Sequential single and paired swaps in a minibinder against a kanamycin nucleotidyltransferase C-terminal domain-containing protein

The target is a kanamycin nucleotidyltransferase C-terminal domain-containing protein from Bacillaceae, possibly one domain of a longer chain. Its sequence is: MISKATNIELEWSVKSDVLYTCKVLYDLTNFYEELRETVKEAEELIDLNSLFKDAITDMYEHVYKLFLLSETVTIIAQEARLVAYWAVMSVGLKNKHTFLSSRTMYKECFELDSLSEAFEQRIRGLLSLKTDVQNLKKNVGELWVATLNWAGISKKDLSFL

The binder is an 81-residue minibinder with three helices, and the starting design reads: MSEEERRRIRRMKLRKARSLLEAAEKNSDPAEVGEVLKKVIEILEVDDDKEESEKELEKEYEEVNELAHKNFDKLLDKFFN

Co-folded model of the target and the binder:
């Protein structure tokens, strides 16, 4: 039983059918405990490198949308939060760490062993309530360059839409 | 419209995008490079819904994608410096 789900499920979705199955149980019970167990089993069965590349690709989508297609401060801020989300998902995958919840993932990620250069400072800059477009773009661009260097992924594996 | 006509239109779009990106590689003005990248995205946006025809054009798509990456990197470099 696979279905579209709540905002929390959308934040956790990484295009995995296993994760969508876990989301169906979400509204009723100890969703986060069941998600952790299911993700651990899926990590044993799924190529984490492929999921990592997918997360970097999703991050890239929001980076270029922010720089090329975002015309208002509100849209730029929305794209910056999506950049932060996928950057955090990518470090979770690289460190084989299953986040406890979407509420705590932005604290959990800073404790991980493998992070891009200045990761915490840059993520905090993207999540700031400040509306300065120039600072948001600077933080996004710096985070992206650092992420690309840290990830070691060939640009051939990244797609423009 | 036939699948062969649809494929021909995609090929023309990819060639147009490639020409724009090749010209943008020589352009040092990040605003002009950004406008080219926006136009390339618009040209190729209509291809999001195809699955079956892309394999025949995959090499040309990969070349266009690589040129787009180069131009986006140039735009980012100018933004930081």
């Amino acid at each position: 039983m696979i279905s579209k789900a709540t905002n929390i499920e959308l934040e956790w979705s990484v295009k995995s059918d296993v994760l969508y199955t876990c989301k169906v149980l979400y509204d009723l019970t100890n969703f986060y405990e069941e998600l952790r167990e299911t993700v651990k089993e899926a990590e044993e069965l799924i190529d984490l490198n492929s999921l990592f590349k997918d997360a970097i690709t999703d991050m890239y989508e929001h980076v270029y949308k922010l720089f090329l297609l975002s015309e208002t401060v509100t849209i730029i801020a929305q794209e910056a939060r999506l950049v932060a989300y996928w950057a955090v998902m990518s470090v979770g995958l690289k460190n084989k760490h299953t986040f406890l919840s979407s509420r705590t993932m932005y604290k959990e990620c800073f404790e991980l062993d493998s992070l891009s250069e200045a990761f915490e400072q840059r993520i905090r800059g993207l999540l700031s309530l400040k509306t300065d477009v120039q600072n948001l773009k600077k933080n996004v661009g710096e985070l992206w360059v650092a992420t690309l260097n840290w990830a070691g992924i060939s640009k051939k594996d990244l797609s423009f839409l | 419209m036939s699948e062969e006509e649809r494929r021909r239109i995609r090929r023309m779009k990819l060639r147009k995008a490639r020409s724009l990106l090749e010209a943008a590689e020589k352009n040092s003005d990040p605003a002009e490079v950004g406008e080219v990248l926006k136009k390339v995205i618009e040209i190729l946006e209509v291809d999001d819904d195809k699955e079956e025809s892309e394999k025949e054009l995959e090499k040309e798509y990969e070349e266009v994608n690589e040129l787009a990456h180069k131009n986006f990197d140039k735009l980012l470099d100018k933004f930081f410096n």

The site considered here lies mostly on helices of the target. Y60, V63, Y64, F67 and L68 offer aromatic and aliphatic surface, with W144 nearby. Around them sit charged and polar residues: D58, E61, K65, Q134, K137, K138, E142, K155 and K156. A loop carrying L158, S159, F160 and L161 adds further nonpolar surface and exposed backbone, and another loop contributes L69 and E71. The starting design has no confidently predicted position on this surface. No laboratory measurement enters this account: the structures and the binding outcomes alike are computed. Each variant is compared with the template, meaning the best design up to that point.

The first variant carries L75→P, in helix 3 of the binder. The template's pose is too uncertain to say what L75 touches. If L75→P is tested, it is predicted to come out behind the template, which stays unchanged. The variant's placement is equally unclear, so contacts explain nothing here. A plausible reason is that proline disrupts the helix in which it sits.

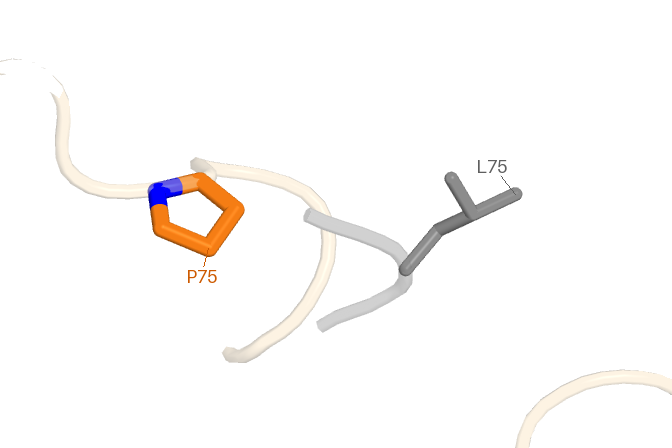
L75→P, with the old binder laid onto the new pose, the old side chain in gray and the new one in orange; no target residue is close enough to be drawn. Only one of the repeated predictions is pictured each time, with dashes for its possible hydrogen bonds; a bond that most other predictions lack is treated as absent in the text.

The next variant carries K26→M, near the end of helix 1, where a charged side chain gives way to an uncharged, nonpolar one. The contacts of K26 in the template are again unresolved. With K26→M in place, predicted binding falls, and the template is kept. M26 has no reliable placement either, so the contacts leave the result unexplained.

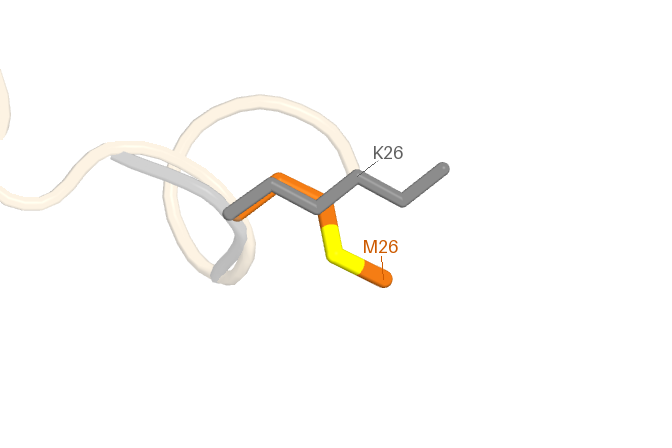
K26→M, with the old binder laid onto the new pose; no target residue is close enough to be drawn.

K13→R, also in helix 1, exchanges one positively charged side chain for another. No contact can be assigned to K13 beforehand. When K13→R is applied, the interaction with the target is expected to strengthen, and R13 is carried forward. The new arginine makes no steady contact with the target, so the gain has no visible source at this position.

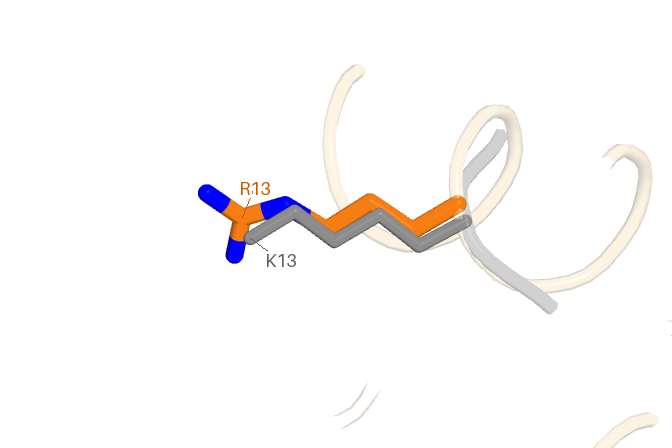
K13→R in close-up; no target residue is close enough to be drawn.

With R13 in the template, contacts can be read across the interface. The next variant joins K38→Y in helix 2 with F79→Y in helix 3. K38 packs against the target's L68 and L69, while F79 lies against F67, Q134, K137 and K138. Relative to the template, K38→Y/F79→Y makes the modelled interaction weaker, and neither swap is kept. The variant's pose is not predicted with confidence, and the pair cannot be separated. One possible cost is the hydroxyl that tyrosine adds where F79 had a purely nonpolar ring.

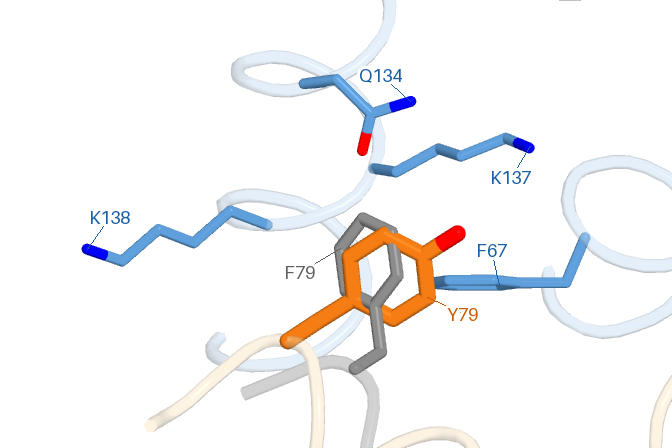
F79→Y in close-up, with the target's F67, Q134, K137 and K138.

V40→N in helix 2 and A68→Q in helix 3 are then made together. V40 only grazes the target's L161, whereas A68 packs against F160. In silico, the V40→N/A68→Q variant's affinity declines by a large margin relative to the template, which remains as it was. No dependable contacts can be listed for either new residue. Both swaps put a polar amide near nonpolar target side chains, which may be unfavorable, though the share of each is unknown.

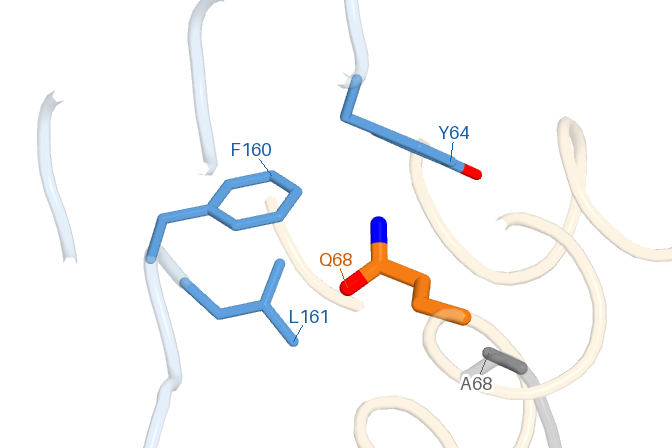
A68→Q in close-up, with the target's Y64, F160 and L161.

F72→Y alters a helix 3 residue with broad contacts: F72 packs against the target's Y60, V63, Y64, F67, L68 and F160. If F72→Y is tested, it is expected to finish far behind the template, so F72 is retained. The tyrosine's own contacts cannot be assigned with confidence. Since the aromatic ring is preserved, the added hydroxyl is the likely problem in such nonpolar surroundings.

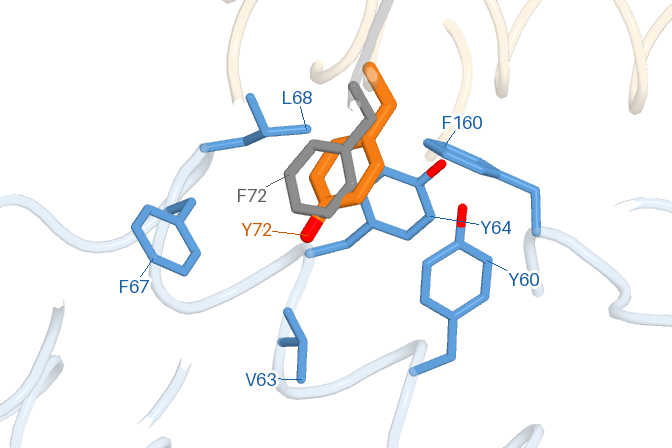
F72→Y in close-up, with the target's Y60, V63, Y64, F67, L68 and F160.

L76→A and F79→E both fall in helix 3. L76 packs against the target's F67, and F79 covers F67, Q134, K137 and K138. With L76→A/F79→E in place, predicted binding falls sharply, and both original residues stay. The variant no longer has a trustworthy pose. Together the swaps remove much nonpolar surface, a loss that E79's negative charge evidently does not offset in the model, even with lysines nearby. Which swap matters more cannot be told.

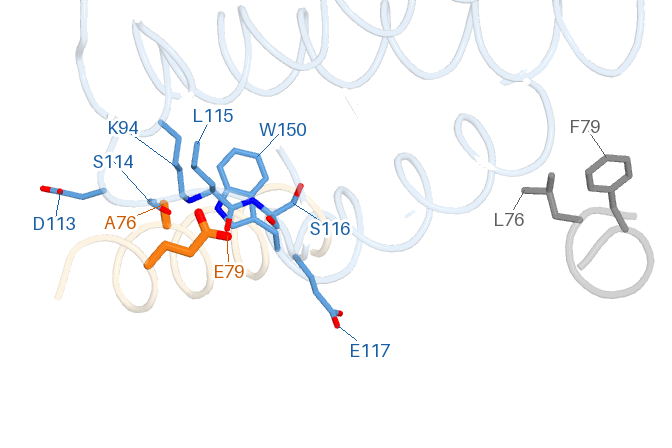
L76→A/F79→E, with the variant laid onto the earlier design's pose and the target's K94, D113, S114, L115, S116, E117 and W150 drawn.

Y61→L, near the start of helix 3, replaces an aromatic side chain with a smaller aliphatic one. Y61 makes only marginal contact with the target's L161. When Y61→L is applied alone, the interaction with the target is predicted to weaken, and Y61 remains in the template. The position of L61 against the target is not resolved, so the contacts offer no firm explanation.

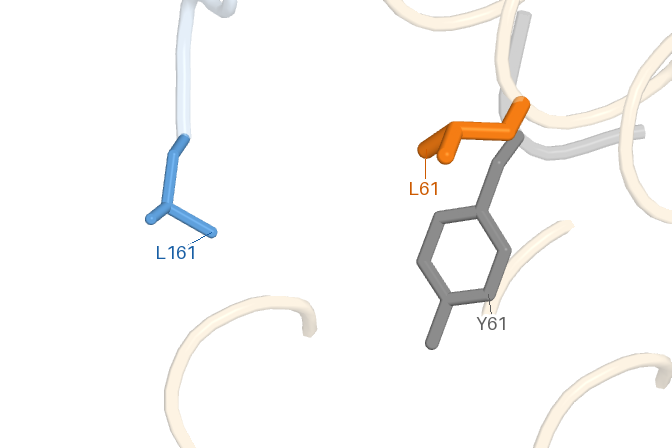
Y61→L in close-up, with the target's L161.

The same Y61→L swap is next combined with V40→I in helix 2. In the template, V40 and Y61 both lie at the edge of L161. Relative to the template, V40→I/Y61→L makes the modelled interaction stronger, and both swaps are carried forward. I40 and L61 now pack against L161, and the whole pose shifts. K16 forms a salt bridge with D58 and packs against E61, while S19 hydrogen-bonds to K65. In exchange, L37 loses L68 and F160, and K38 loses L68. The two aliphatic side chains probably suit leucine better as a pair, since Y61→L alone does not help.

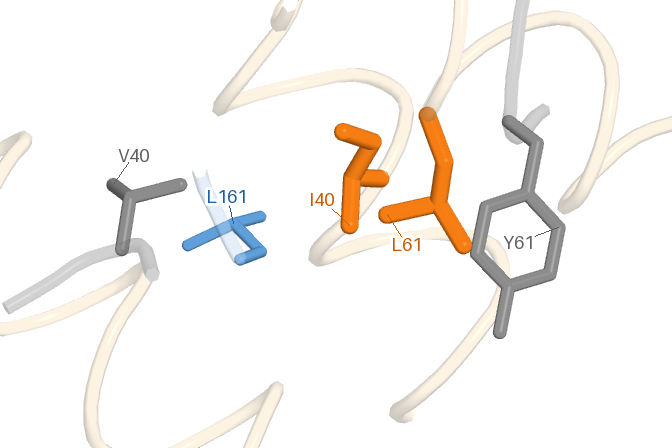
V40→I/Y61→L, with the old binder laid onto the new pose and the target's L161 drawn.

N65→F replaces a polar residue in helix 3 with a large aromatic one. N65 hydrogen-bonds to the backbone of the target's L158 and F160 and packs against S159 and F160. In silico, the N65→F variant's affinity declines greatly relative to the template, which keeps N65. F65 has no confidently modelled contacts. Its side chain cannot form the hydrogen bonds that asparagine makes, which is a likely part of the loss.

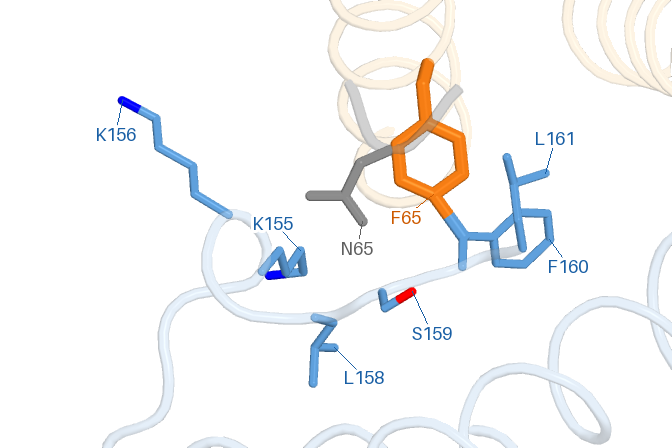
N65→F in close-up, with the target's K155, K156, L158, S159, F160 and L161.

P30→A lies in the loop between helices 1 and 2. P30 has only slight contact with the target's Y64. If P30→A is tested, it is predicted to come out far ahead of the template, and A30 is carried forward. A30 still touches the target only lightly, at Y64 and L68. Elsewhere, A17 gains packing on L161, N27 a hydrogen bond to the backbone of L68, and A68 packing on Y64; L20 loses F160 and H69 loses L158. The benefit may come from relieving proline's constraint on the loop, more than from the alanine's own contacts.

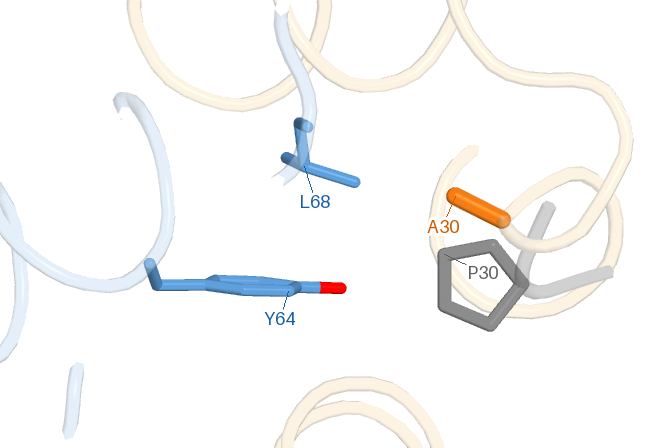
P30→A in close-up, with the target's Y64 and L68.

A17→L in helix 1 is paired with F79→Q in helix 3. A17 packs against the target's L161, and F79 against F67, Q134, K137 and K138. With A17→L/F79→Q in place, predicted binding falls steeply, and the template is unchanged. L17 keeps its contact with L161, while Q79 retains F67 and K137 but loses Q134 and K138. The reduced contact at position 79 is a plausible contributor, although a penalty from the bulkier L17 cannot be excluded.

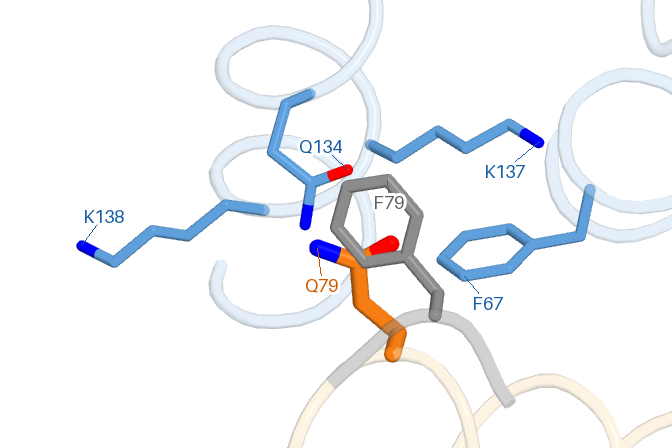
F79→Q in close-up, with the target's F67, Q134, K137 and K138.

F72→Y is now examined again in the improved template. Here F72 packs against the target's Y60, V63, Y64, F67 and W144. When F72→Y is applied, contact with the target is expected to weaken overall, and phenylalanine is kept. Y72 reaches the same five residues, but the binder's F80 loses its packing on G141 and E142. As before, a hydroxyl placed among mostly nonpolar side chains is the likely cost.

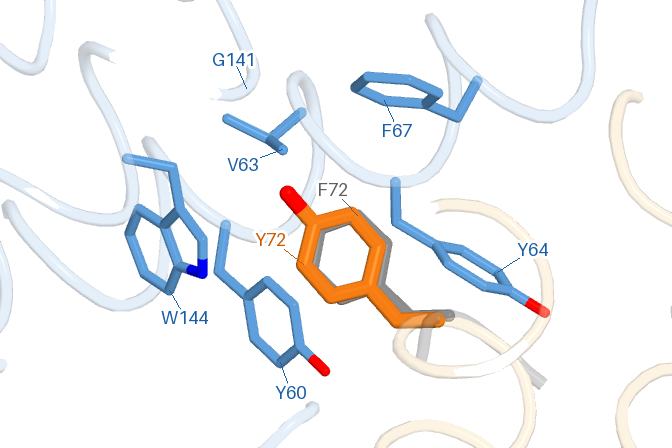
F72→Y in close-up, with the target's Y60, V63, Y64, F67, G141 and W144.

K26→S returns to the end of helix 1, where K26 now packs against the target's E71 and forms a salt bridge with it. Relative to the template, K26→S makes the predicted interaction neither clearly stronger nor clearly weaker, and K26 is retained. The serine gives up the charge pairing but hydrogen-bonds to the backbone of L68. One polar contact may roughly compensate for the other.

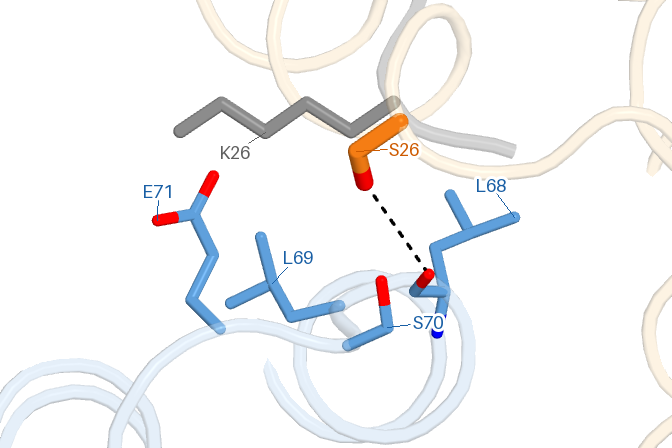
K26→S in close-up, with the target's L68, L69, S70 and E71.

L75→G removes the side chain of a helix 3 residue that packs against the target's Y64, F67 and L68. In silico, the L75→G variant's affinity declines relative to the template, so L75 stays. G75 only skims L68. L20 gains contact with E61 and F160, and V33 with F160, but A23 loses L68 and K26 loses both its packing and its salt bridge with E71. The missing nonpolar side chain is the simplest explanation, though glycine's flexibility within a helix may also contribute.

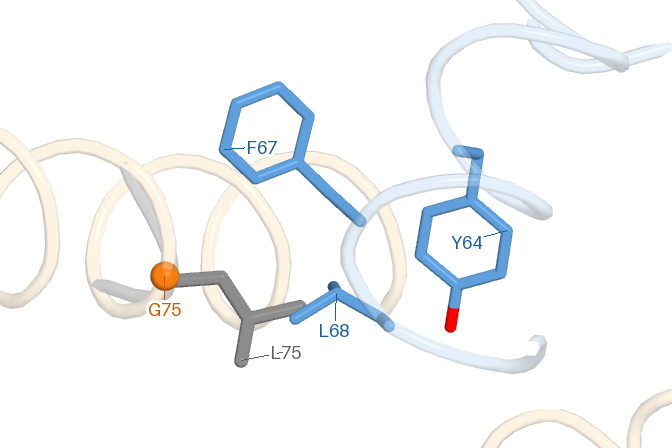
L75→G in close-up, with the target's Y64, F67 and L68.

N27→S, in the loop after helix 1, is joined with L61→Q in helix 3. N27 packs against the target's L68 and hydrogen-bonds to its backbone, while L61 packs against L161. If N27→S/L61→Q is tested, it should, by prediction, come out far behind the template, and both swaps are set aside. The variant lacks a dependable pose. Polar glutamine is a less natural partner for L161 than leucine, but the contribution of N27→S cannot be separated.

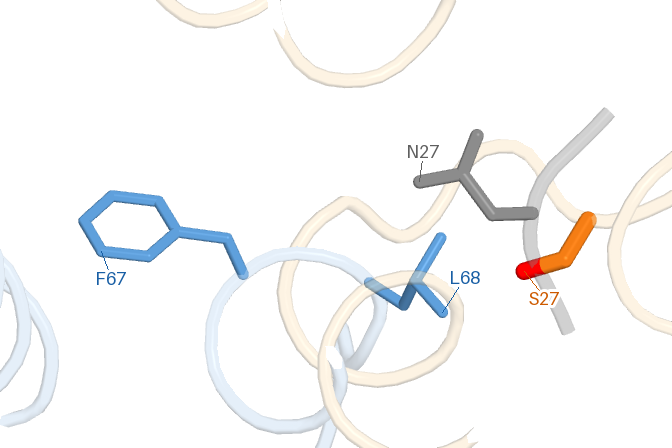
N27→S, with the variant laid onto the earlier design's pose and the target's F67 and L68 drawn.

A24→R puts a long, charged side chain in helix 1, where A24 barely meets the target's L68. With A24→R in place, predicted binding falls, and alanine remains. R24 has the same faint contact with L68, and the neighboring A23 gains packing on L69. These contacts do not account for the decline.

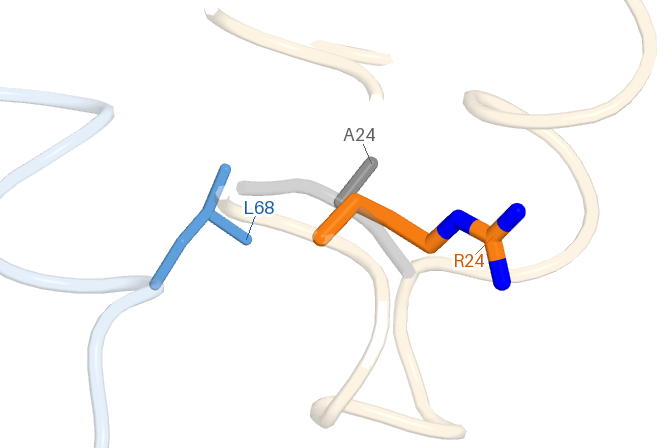
A24→R in close-up, with the target's L68.

The best design overall is therefore the template carrying K13→R, V40→I, Y61→L and P30→A. It is predicted to bind far better than the starting design, and its modelled interface is confident. Its sequence is: MSEEERRRIRRMRLRKARSLLEAAEKNSDAAEVGEVLKKIIEILEVDDDKEESEKELEKELEEVNELAHKNFDKLLDKFFN

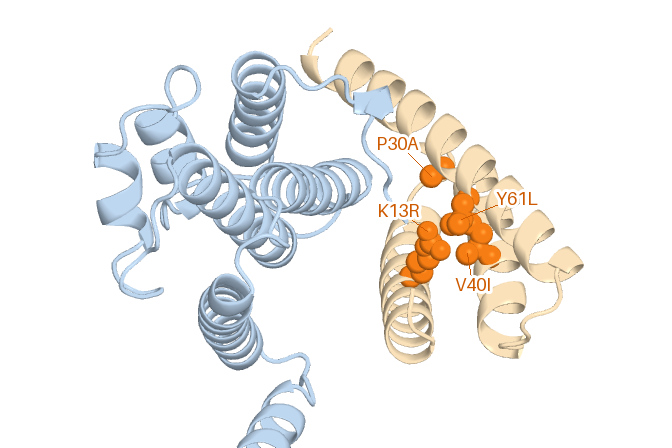
The whole complex, with the target in pale blue, the binder in pale orange and the side chains that differ from the start shown as orange spheres.

The predictions favor a binder whose helix 3 presents a nonpolar face to this target. F72 sits at its center, against Y60, V63, Y64, F67 and W144. Phenylalanine is preferred there, as tyrosine is predicted to be worse in both templates. L75 covers Y64, F67 and L68, and neither proline nor glycine is an adequate replacement. L76 packs on F67, while F79 spans F67, Q134, K137 and K138. Tyrosine, glutamate and glutamine at position 79 all accompany losses, but always beside a second swap, so the case for phenylalanine there is strong without being isolated.

The loop around L161 favors small or aliphatic partners: A17, I40 and L61. The last two are supported as a pair, not as independent improvements. Nearby, N65 should keep a side chain able to hydrogen-bond to the target's backbone, here at F160; a bulky phenylalanine is strongly disfavored. A68 fits against Y64 and F160, and the one variant with glutamine there fares badly, though V40→N is present too.

Polar contacts frame this nonpolar core. K16 pairs with D58, D73 with K155, and H69 hydrogen-bonds to Y60 and to the backbone of K155 and L158. N27 reaches the backbone of L68. K26 pairs with E71, yet serine is predicted to do about as well, so that salt bridge seems replaceable.

Two favorable swaps show that direct contact is not everything: R13 has no steady contact in the pose where it first appears, and A30 has little. The predictions therefore favor avoiding proline at position 30, polar groups against the nonpolar core, and arginine at position 24, while leaving the reason for that last preference open.